The target was an ABM domain-containing protein, and the sequence used may represent one domain of it. The site comprised two helical stretches and the loop following the second of them, and the binder was an antibody Fv.

Target sequence: MAVFMQIRLPVTTRQYDTLIARMRSEGPDFYKGRLANIVVHDPGGGVLITDLWESEADQAAFLRRMLPIAAELGLPSPANPPTIAEAHTYWLPQAG

Starting design: VH: EVQLQESGTELVKPGASVKISCKASGYTFTSWFMHWVKQRPEQGLEWIGYIYTQFGVIKYNEKFKVKATLTADQSSSTAYMQLNSLTSEDSAVYFCKRQWPWDAAMDYWGQGTTLTVSS VL: DIELTQSPSSLSASLGGKVTITCKASQDIKGYLGWYQHKPGKGPRLLIHYTDELAPGIPSRFRGSGSGRDYSFSISNLEGGDIATYYCLQNYKPYTFGGGTKLEIK

This is the structural model for those sequences.
Amino acid sequence: MAVFMQIRLPVTTRQYDTLIARMRSEGPDFYKGRLANIVVHDPGGGVLITDLWESEADQAAFLRRMLPIAAELGLPSPANPPTIAEAHTYWLPQAG
Amino acid sequence: EVQLQESGTELVKPGASVKISCKASGYTFTSWFMHWVKQRPEQGLEWIGYIYTQFGVIKYNEKFKVKATLTADQSSSTAYMQLNSLTSEDSAVYFCKRQWPWDAAMDYWGQGTTLTVSS
Amino acid sequence: DIELTQSPSSLSASLGGKVTITCKASQDIKGYLGWYQHKPGKGPRLLIHYTDELAPGIPSRFRGSGSGRDYSFSISNLEGGDIATYYCLQNYKPYTFGGGTKLEIK
Repeated sequence: MAVFMQIRLPVTTRQYDTLIARMRSEGPDFYKGRLANIVVHDPGGGVLITDLWESEADQAAFLRRMLPIAAELGLPSPANPPTIAEAHTYWLPQAG
Repeated sequence: EVQLQESGTELVKPGASVKISCKASGYTFTSWFMHWVKQRPEQGLEWIGYIYTQFGVIKYNEKFKVKATLTADQSSSTAYMQLNSLTSEDSAVYFCKRQWPWDAAMDYWGQGTTLTVSS
Repeated sequence: DIELTQSPSSLSASLGGKVTITCKASQDIKGYLGWYQHKPGKGPRLLIHYTDELAPGIPSRFRGSGSGRDYSFSISNLEGGDIATYYCLQNYKPYTFGGGTKLEIK
């Protein structure tokens, strides 16, 4: 079942971009099963990340790779746990 | 207060293997990183690798990928580093360093294990 | 692998004085550089992370600066307890230590 995830990270967009660059250097498959990813500036500072995953297993595999890289970079802890929920419905346009 | 206790000083022969331990006391975490660092007086500090207990993720400095094997026992809060095919180049002080996820500023080091490899 | 060139390899300075140590990376490390103090018989101690952020309990007479490939570390109002070897560490692409700087105080 598809999984919605949303989290606030107390990181600058520069720190977020570095995390993403480091993750891209880990190879092409670390995004497997990510249907959508939206990152915006949080008005109070930091970033708000919203993901949609094909499955809970794909999200877990991503976290296994992401968390060590975040630790290597010394990124600060999120103040609150992510919101995680099974998607009741979603719609995405077909890839062209 | 978190304390890291490393295994004692080791004197070993070339070609042997040794297993150094690093035990945390004070509490148990469900996830933590344990790093290993080599120190030789004239070469300074070299990062060997880490083990992240939550997912069993291990990352090595490529220089040490064949030399070292990192393991951990989460129930005893103990990390291990095995060094194989020892040579005089492996004579050094080896530090363990514990890291919590998401807190690079919390930096806990063991006292160091002195390894002497001599014929 | 990212190389760090740390300069100088040794320093001598007076109590109450100031020293500066530099660290140059082989590539842009985006500010992911820290500074450690190491005294014989003890584990290294983190002083500064992310270029200029002091670790908890570290006094402000320790300072860091820099960007890109070029980083500096200074100690002001030198005390006898500052006798140590100092290392830079990059954490942009796992970890590399600089060669170290031995500080003596006369």

All structures and changes in binding described here were computed, and none was measured. Numbering is sequential along each chain; antibody residues are labelled heavy-chain or light-chain, and residues without a chain label belong to the target. Each trial applied one or more swaps to the best design so far, called the template.

In the starting model, the heavy chain covered the target from Arg64 to Pro78, while the light chain lay against Gln15, Thr18 and Arg22 and reached across to Leu73. Both chains contacted Glu72, near the end of the second helical stretch.

Trial 1 made the light-chain swap N91G, which in silico was expected to lower affinity for the target sharply. In the template, this CDR-L3 asparagine formed a hydrogen bond to the backbone of Glu72. Glycine has no side chain to offer such a bond and also makes a loop more flexible. Either effect may have mattered, but the variant could not be placed reliably on the target, and the swap was dropped.

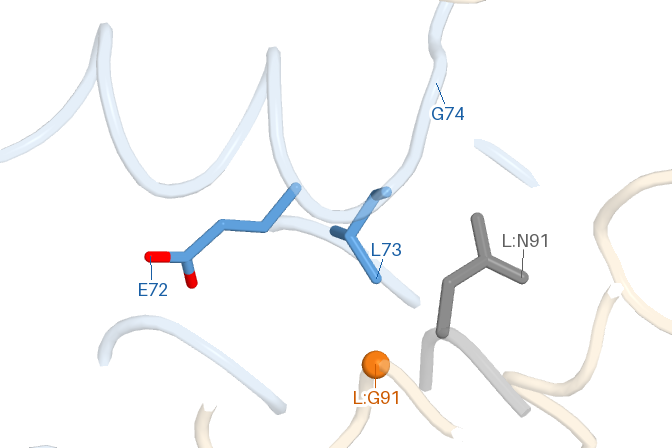
Light-chain N91G near Glu72, Leu73 and Gly74, with the old side chain in gray, the new residue in orange and the target residues in blue. Only one of the repeated predictions is pictured each time, with dashes for its possible hydrogen bonds; the description keeps to bonds found in a majority of the models.

In trial 2, the light-chain G31D variant seemed, by prediction, to bind the target more strongly than the template. The glycine in CDR-L1 had only grazed Arg14, whereas the aspartate formed a salt bridge with it. The gain probably came from placing a negative charge beside a positive one that this position had left unused. The variant became the template.

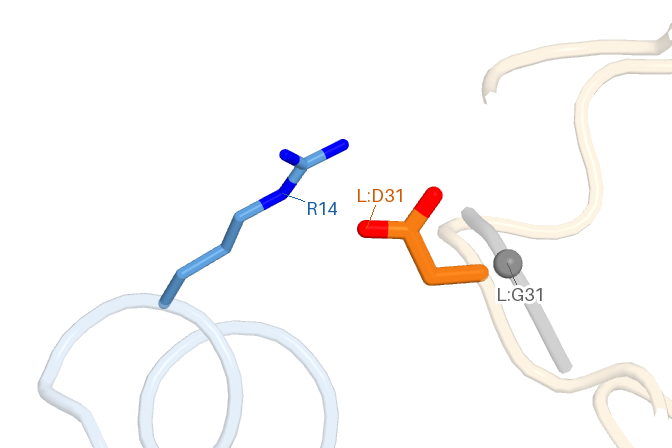
Light-chain G31D beside Arg14 of the target.

Trial 3 introduced heavy-chain D103S, which on this prediction would make binding stronger. The CDR-H3 aspartate had made marginal contact with Ser77, and the serine made equally little with Leu75, so the position's own contacts did not explain the result. Around it, heavy-chain Tyr52 and heavy-chain Pro101 came to rest against Leu67, heavy-chain Ala104 left Gly74, and the contacts of heavy-chain Trp102 with Pro76 and Ser77 shifted. A smaller, uncharged residue may have let the loop settle better against this largely nonpolar surface. The swap was carried forward.

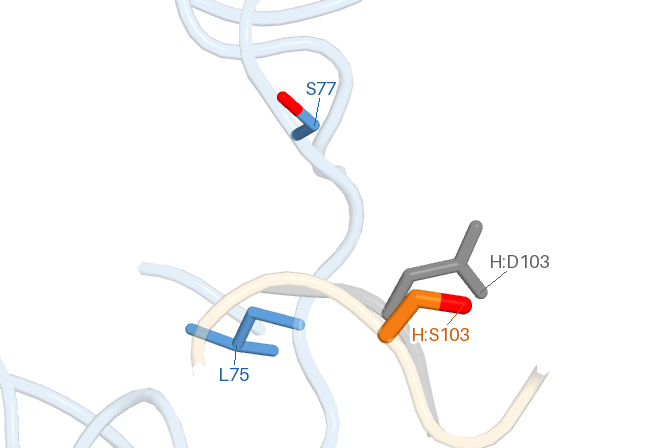
Heavy-chain D103S with target residues Leu75 and Ser77.

Trial 4 was light-chain P94W: a much worse predicted binder. The CDR-L3 proline had lain at the fringe of Arg22 and Glu72. Despite its size, the tryptophan only brushed Glu72, and heavy-chain Lys59 lost its packing against that glutamate. Proline restricts the backbone, so it may have served to shape the loop, or the bulky replacement may have disturbed its neighbours. The template was unchanged.

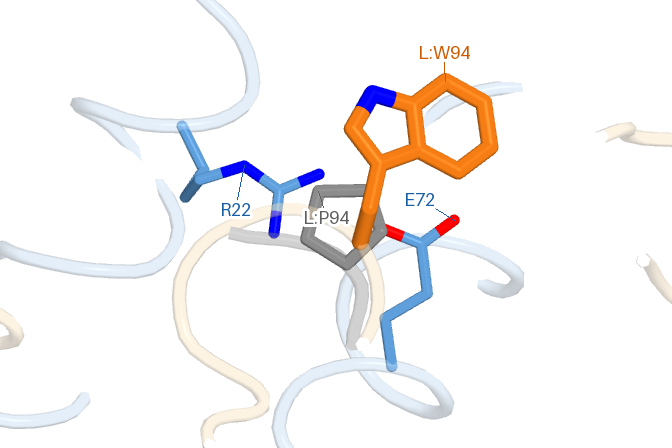
Light-chain P94W with target residues Arg22 and Glu72.

For trial 5, heavy-chain V57F + light-chain Y32H + light-chain Y92R, the model expected binding to fall steeply. In the template, heavy-chain Val57 rested on Pro68, and light-chain Tyr32 on Thr18 and Leu73. Light-chain Tyr92 also lay against Thr18 and made a backbone hydrogen bond with Arg22. No reliable complex was obtained for the variant. Loss of tyrosine packing, a new positive charge near Arg22 and crowding at Pro68 were all plausible causes, but they could not be separated. None of the swaps was kept.

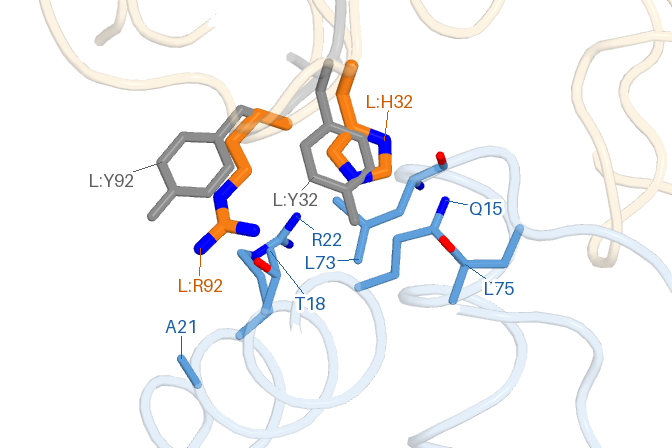
Light-chain Y92R + Y32H, laid onto the template's pose, with Gln15, Thr18, Ala21, Arg22, Leu73 and Leu75.

In silico, the heavy-chain F33V swap of trial 6 was expected to lower affinity. The CDR-H1 phenylalanine had covered Pro68 and Ala71, while the shorter valine scarcely reached Ala71. Heavy-chain Gln99 also lost packing against Ala71, as did heavy-chain Pro101 against Leu67, although heavy-chain Tyr52 gained contact with Pro68. These small, nonpolar target residues apparently needed the reach and breadth of the ring, and phenylalanine was retained.

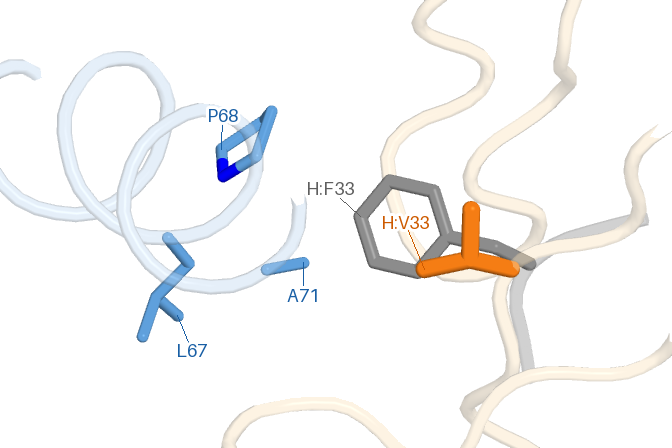
Heavy-chain F33V with target residues Leu67, Pro68 and Ala71.

In trial 7, the heavy-chain V57I variant seemed in the model to bind about as strongly as the template. Both side chains sat against Pro68 from CDR-H2. Isoleucine keeps the branched, nonpolar character of valine, and its extra carbon found no new partner. The template kept valine.

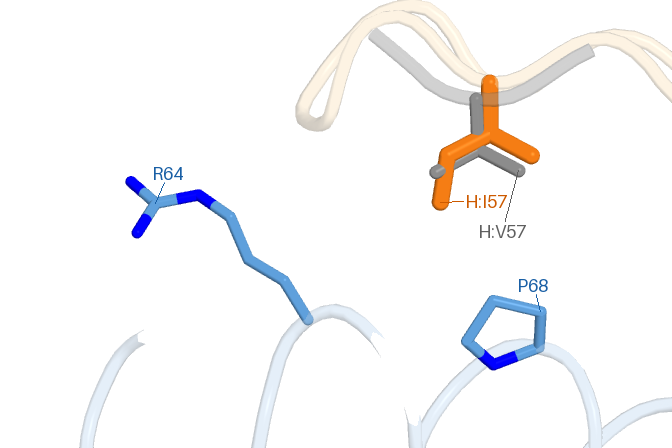
Heavy-chain V57I with target residues Arg64 and Pro68.

Trial 8 introduced heavy-chain F55Y, which on this prediction would leave binding essentially no different. The CDR-H2 phenylalanine had contacted Leu63, Arg64 and Leu67, and the tyrosine kept Arg64 and Leu67 but not Leu63. The shared aromatic ring probably did the useful work, with no net benefit from the hydroxyl. The swap was not adopted.

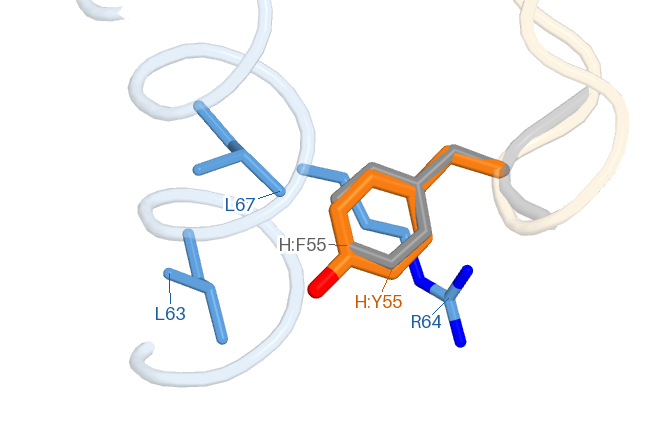
Heavy-chain F55Y with target residues Leu63, Arg64 and Leu67.

Trial 9 was heavy-chain P101A + light-chain K30Y + light-chain P94R: a worse binder, as computed. Heavy-chain Ala101 gave up the proline's packing against Leu67 and only skimmed Ala71. Both light-chain positions had been peripheral, but now the tyrosine lay against Thr18 and the arginine made a backbone hydrogen bond with Glu72. Further contacts appeared between heavy-chain Tyr52 and Pro68, light-chain Tyr32 and Thr18, and light-chain Tyr92 and Arg22.

Meanwhile, heavy-chain Lys59 was relieved of the nearby like charge of Arg22 but lost its salt bridge and packing with Glu72. That loss, together with the removal of two loop-stiffening prolines, may have outweighed the new contacts, though no single swap could be blamed. The template stood.

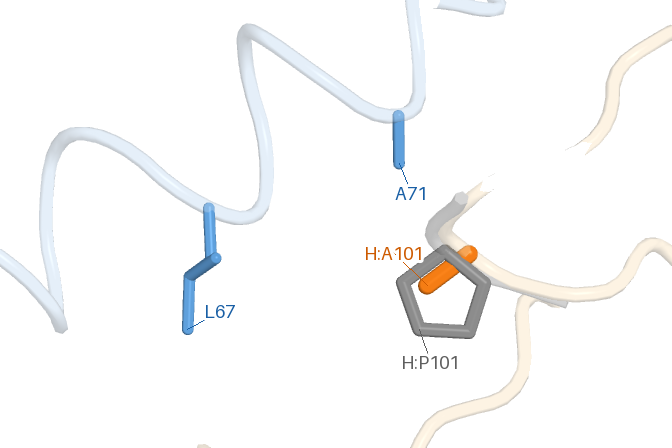
Heavy-chain P101A with target residues Leu67 and Ala71.

For heavy-chain Y52K, in trial 10, the model expected binding to fall a long way. The CDR-H2 tyrosine had packed against Leu67, which the lysine hardly touched. A flexible, charged side chain was presumably a poor substitute for a flat ring beside a leucine, since shielding a charge from water is costly without a partner. Tyrosine stayed.

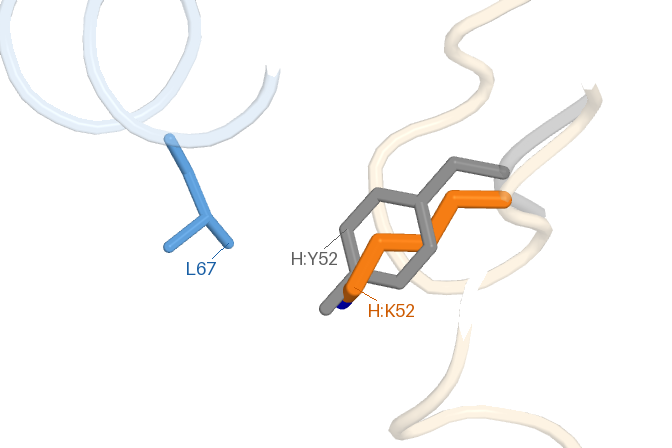
Heavy-chain Y52K beside Leu67 of the target.

Trial 11 made the light-chain swap N91V, which in silico was expected to lower affinity greatly. In this template the asparagine was hydrogen-bonded to the backbone of Glu72 and Leu73, and the variant gave no trustworthy binding geometry. Backbone carbonyls at the end of a helix often lack partners, and valine cannot donate a bond to them. Together with the glycine result, this suggested a need for the polar amide that bulk alone could not meet. The swap was discarded.

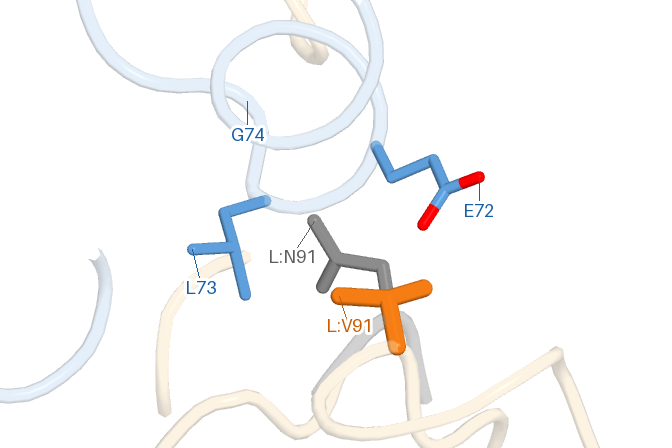
Light-chain N91V with target residues Glu72, Leu73 and Gly74.

In trial 12, the heavy-chain F55M + heavy-chain P101S + light-chain N91T variant seemed, by prediction, to bind far less strongly than the template. The swaps removed the ring lying on Leu63, Arg64 and Leu67, the proline against Leu67, and the amide bonded to the helix end. The new contacts were unknown because the modelled complex was too uncertain. Threonine is polar but shorter than asparagine, and the earlier swaps there made it a suspect, although this trial did not isolate it. The template was retained.

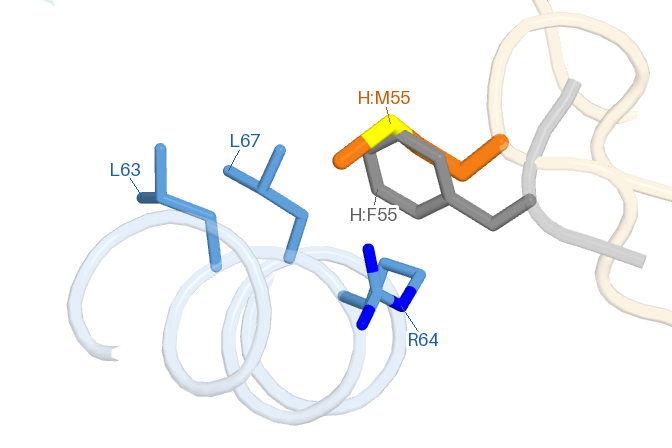
Heavy-chain F55M with target residues Leu63, Arg64 and Leu67.

Trial 13 introduced heavy-chain Y50I, which on this prediction would make binding much weaker. The CDR-H2 tyrosine had both lain against Glu72 and formed a hydrogen bond to it. Isoleucine has neither the reach nor a hydroxyl for the carboxylate, which was a likely explanation, although the variant had no dependable pose to inspect. The swap was set aside.

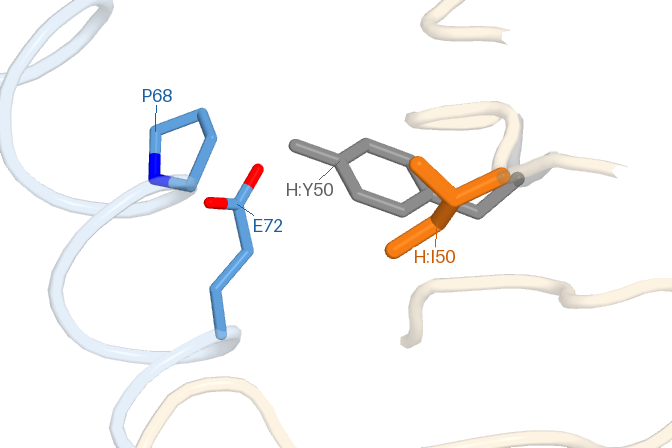
Heavy-chain Y50I, laid onto the template's pose, with Pro68 and Glu72.

Trial 14 was light-chain K30S: no appreciable change in predicted binding. The CDR-L1 lysine had been in glancing contact with Arg14 and Thr18, and the serine just reached Arg14. Neither length nor positive charge appeared to count for much at this edge of the interface, and the template kept lysine.

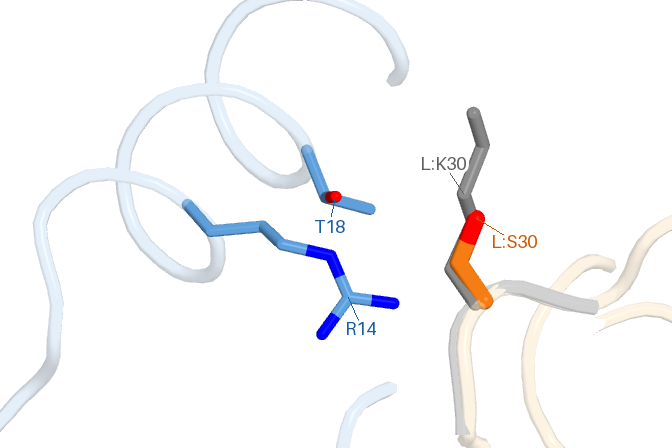
Light-chain K30S with target residues Arg14 and Thr18.

For trial 15, heavy-chain W102F + heavy-chain S103G + light-chain Y95F, the model expected binding to rise. Heavy-chain Trp102 had touched Leu9, Met66, Leu67, Ala70 and the loop from Leu75 to Pro78, with a hydrogen bond between its backbone and that of Ser77. The smaller phenylalanine kept only the packing against Leu67, Pro76, Ser77 and Pro78. Heavy-chain Gly103 formed a backbone-to-backbone hydrogen bond with Leu75, which the serine had merely brushed, and light-chain Phe95 rested on Glu72 as the tyrosine had. A smaller ring beside a flexible glycine may have let CDR-H3 fit the target loop better, but the gain belonged to the swaps as a group. All were carried forward.

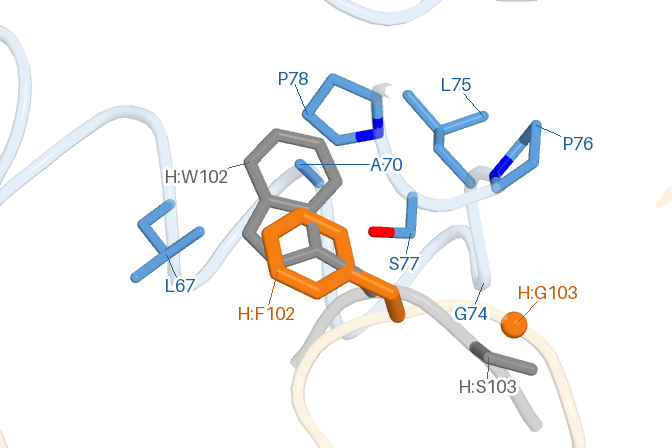
Heavy-chain W102F + S103G with Leu67, Ala70 and the target loop from Gly74 to Pro78.

The best design overall was therefore the trial 15 variant, which differed from the start by heavy-chain W102F + D103G and light-chain G31D + Y95F. It was predicted to bind far better than the starting design, and its interface was modelled with confidence.

Final design: VH: EVQLQESGTELVKPGASVKISCKASGYTFTSWFMHWVKQRPEQGLEWIGYIYTQFGVIKYNEKFKVKATLTADQSSSTAYMQLNSLTSEDSAVYFCKRQWPFGAAMDYWGQGTTLTVSS VL: DIELTQSPSSLSASLGGKVTITCKASQDIKDYLGWYQHKPGKGPRLLIHYTDELAPGIPSRFRGSGSGRDYSFSISNLEGGDIATYYCLQNYKPFTFGGGTKLEIK

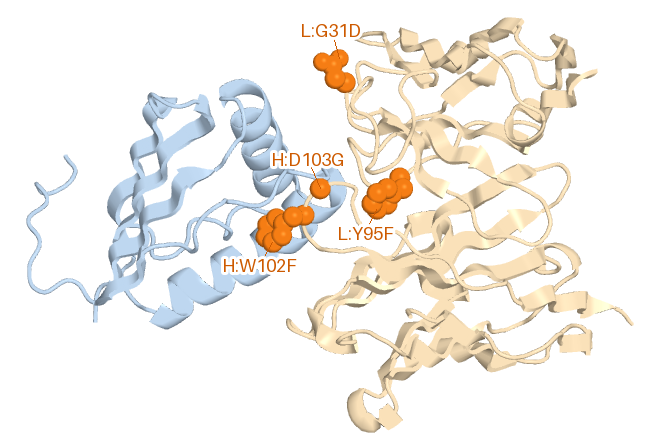
The whole final complex, with the target in pale blue, the binder in pale orange and the side chains that differ from the start as orange spheres.

Taken together, the predictions favored precise polar partners around Glu72. These were light-chain Asn91 for the backbone at the helix end and heavy-chain Tyr50 for the glutamate itself, probably supported by the charge of heavy-chain Lys59. Over Leu67, Pro68 and Ala71 they favored aromatic rings at heavy-chain positions 33 and 52, and accepted phenylalanine or tyrosine at heavy-chain 55 and valine or isoleucine at heavy-chain 57. They also favored aspartate at light-chain 31, opposite Arg14, and a small, uncharged residue at heavy-chain 103, with glycine doing best in company with phenylalanines at heavy-chain 102 and light-chain 95.

The same predictions argued against removing the hydrogen-bonding side chains around Glu72, shrinking the ring over Pro68 and Ala71, putting lysine against Leu67, or replacing light-chain Pro94 with a bulky residue. Light-chain Tyr32, light-chain Tyr92 and heavy-chain Pro101 also appeared worth keeping, although they were changed only in combination.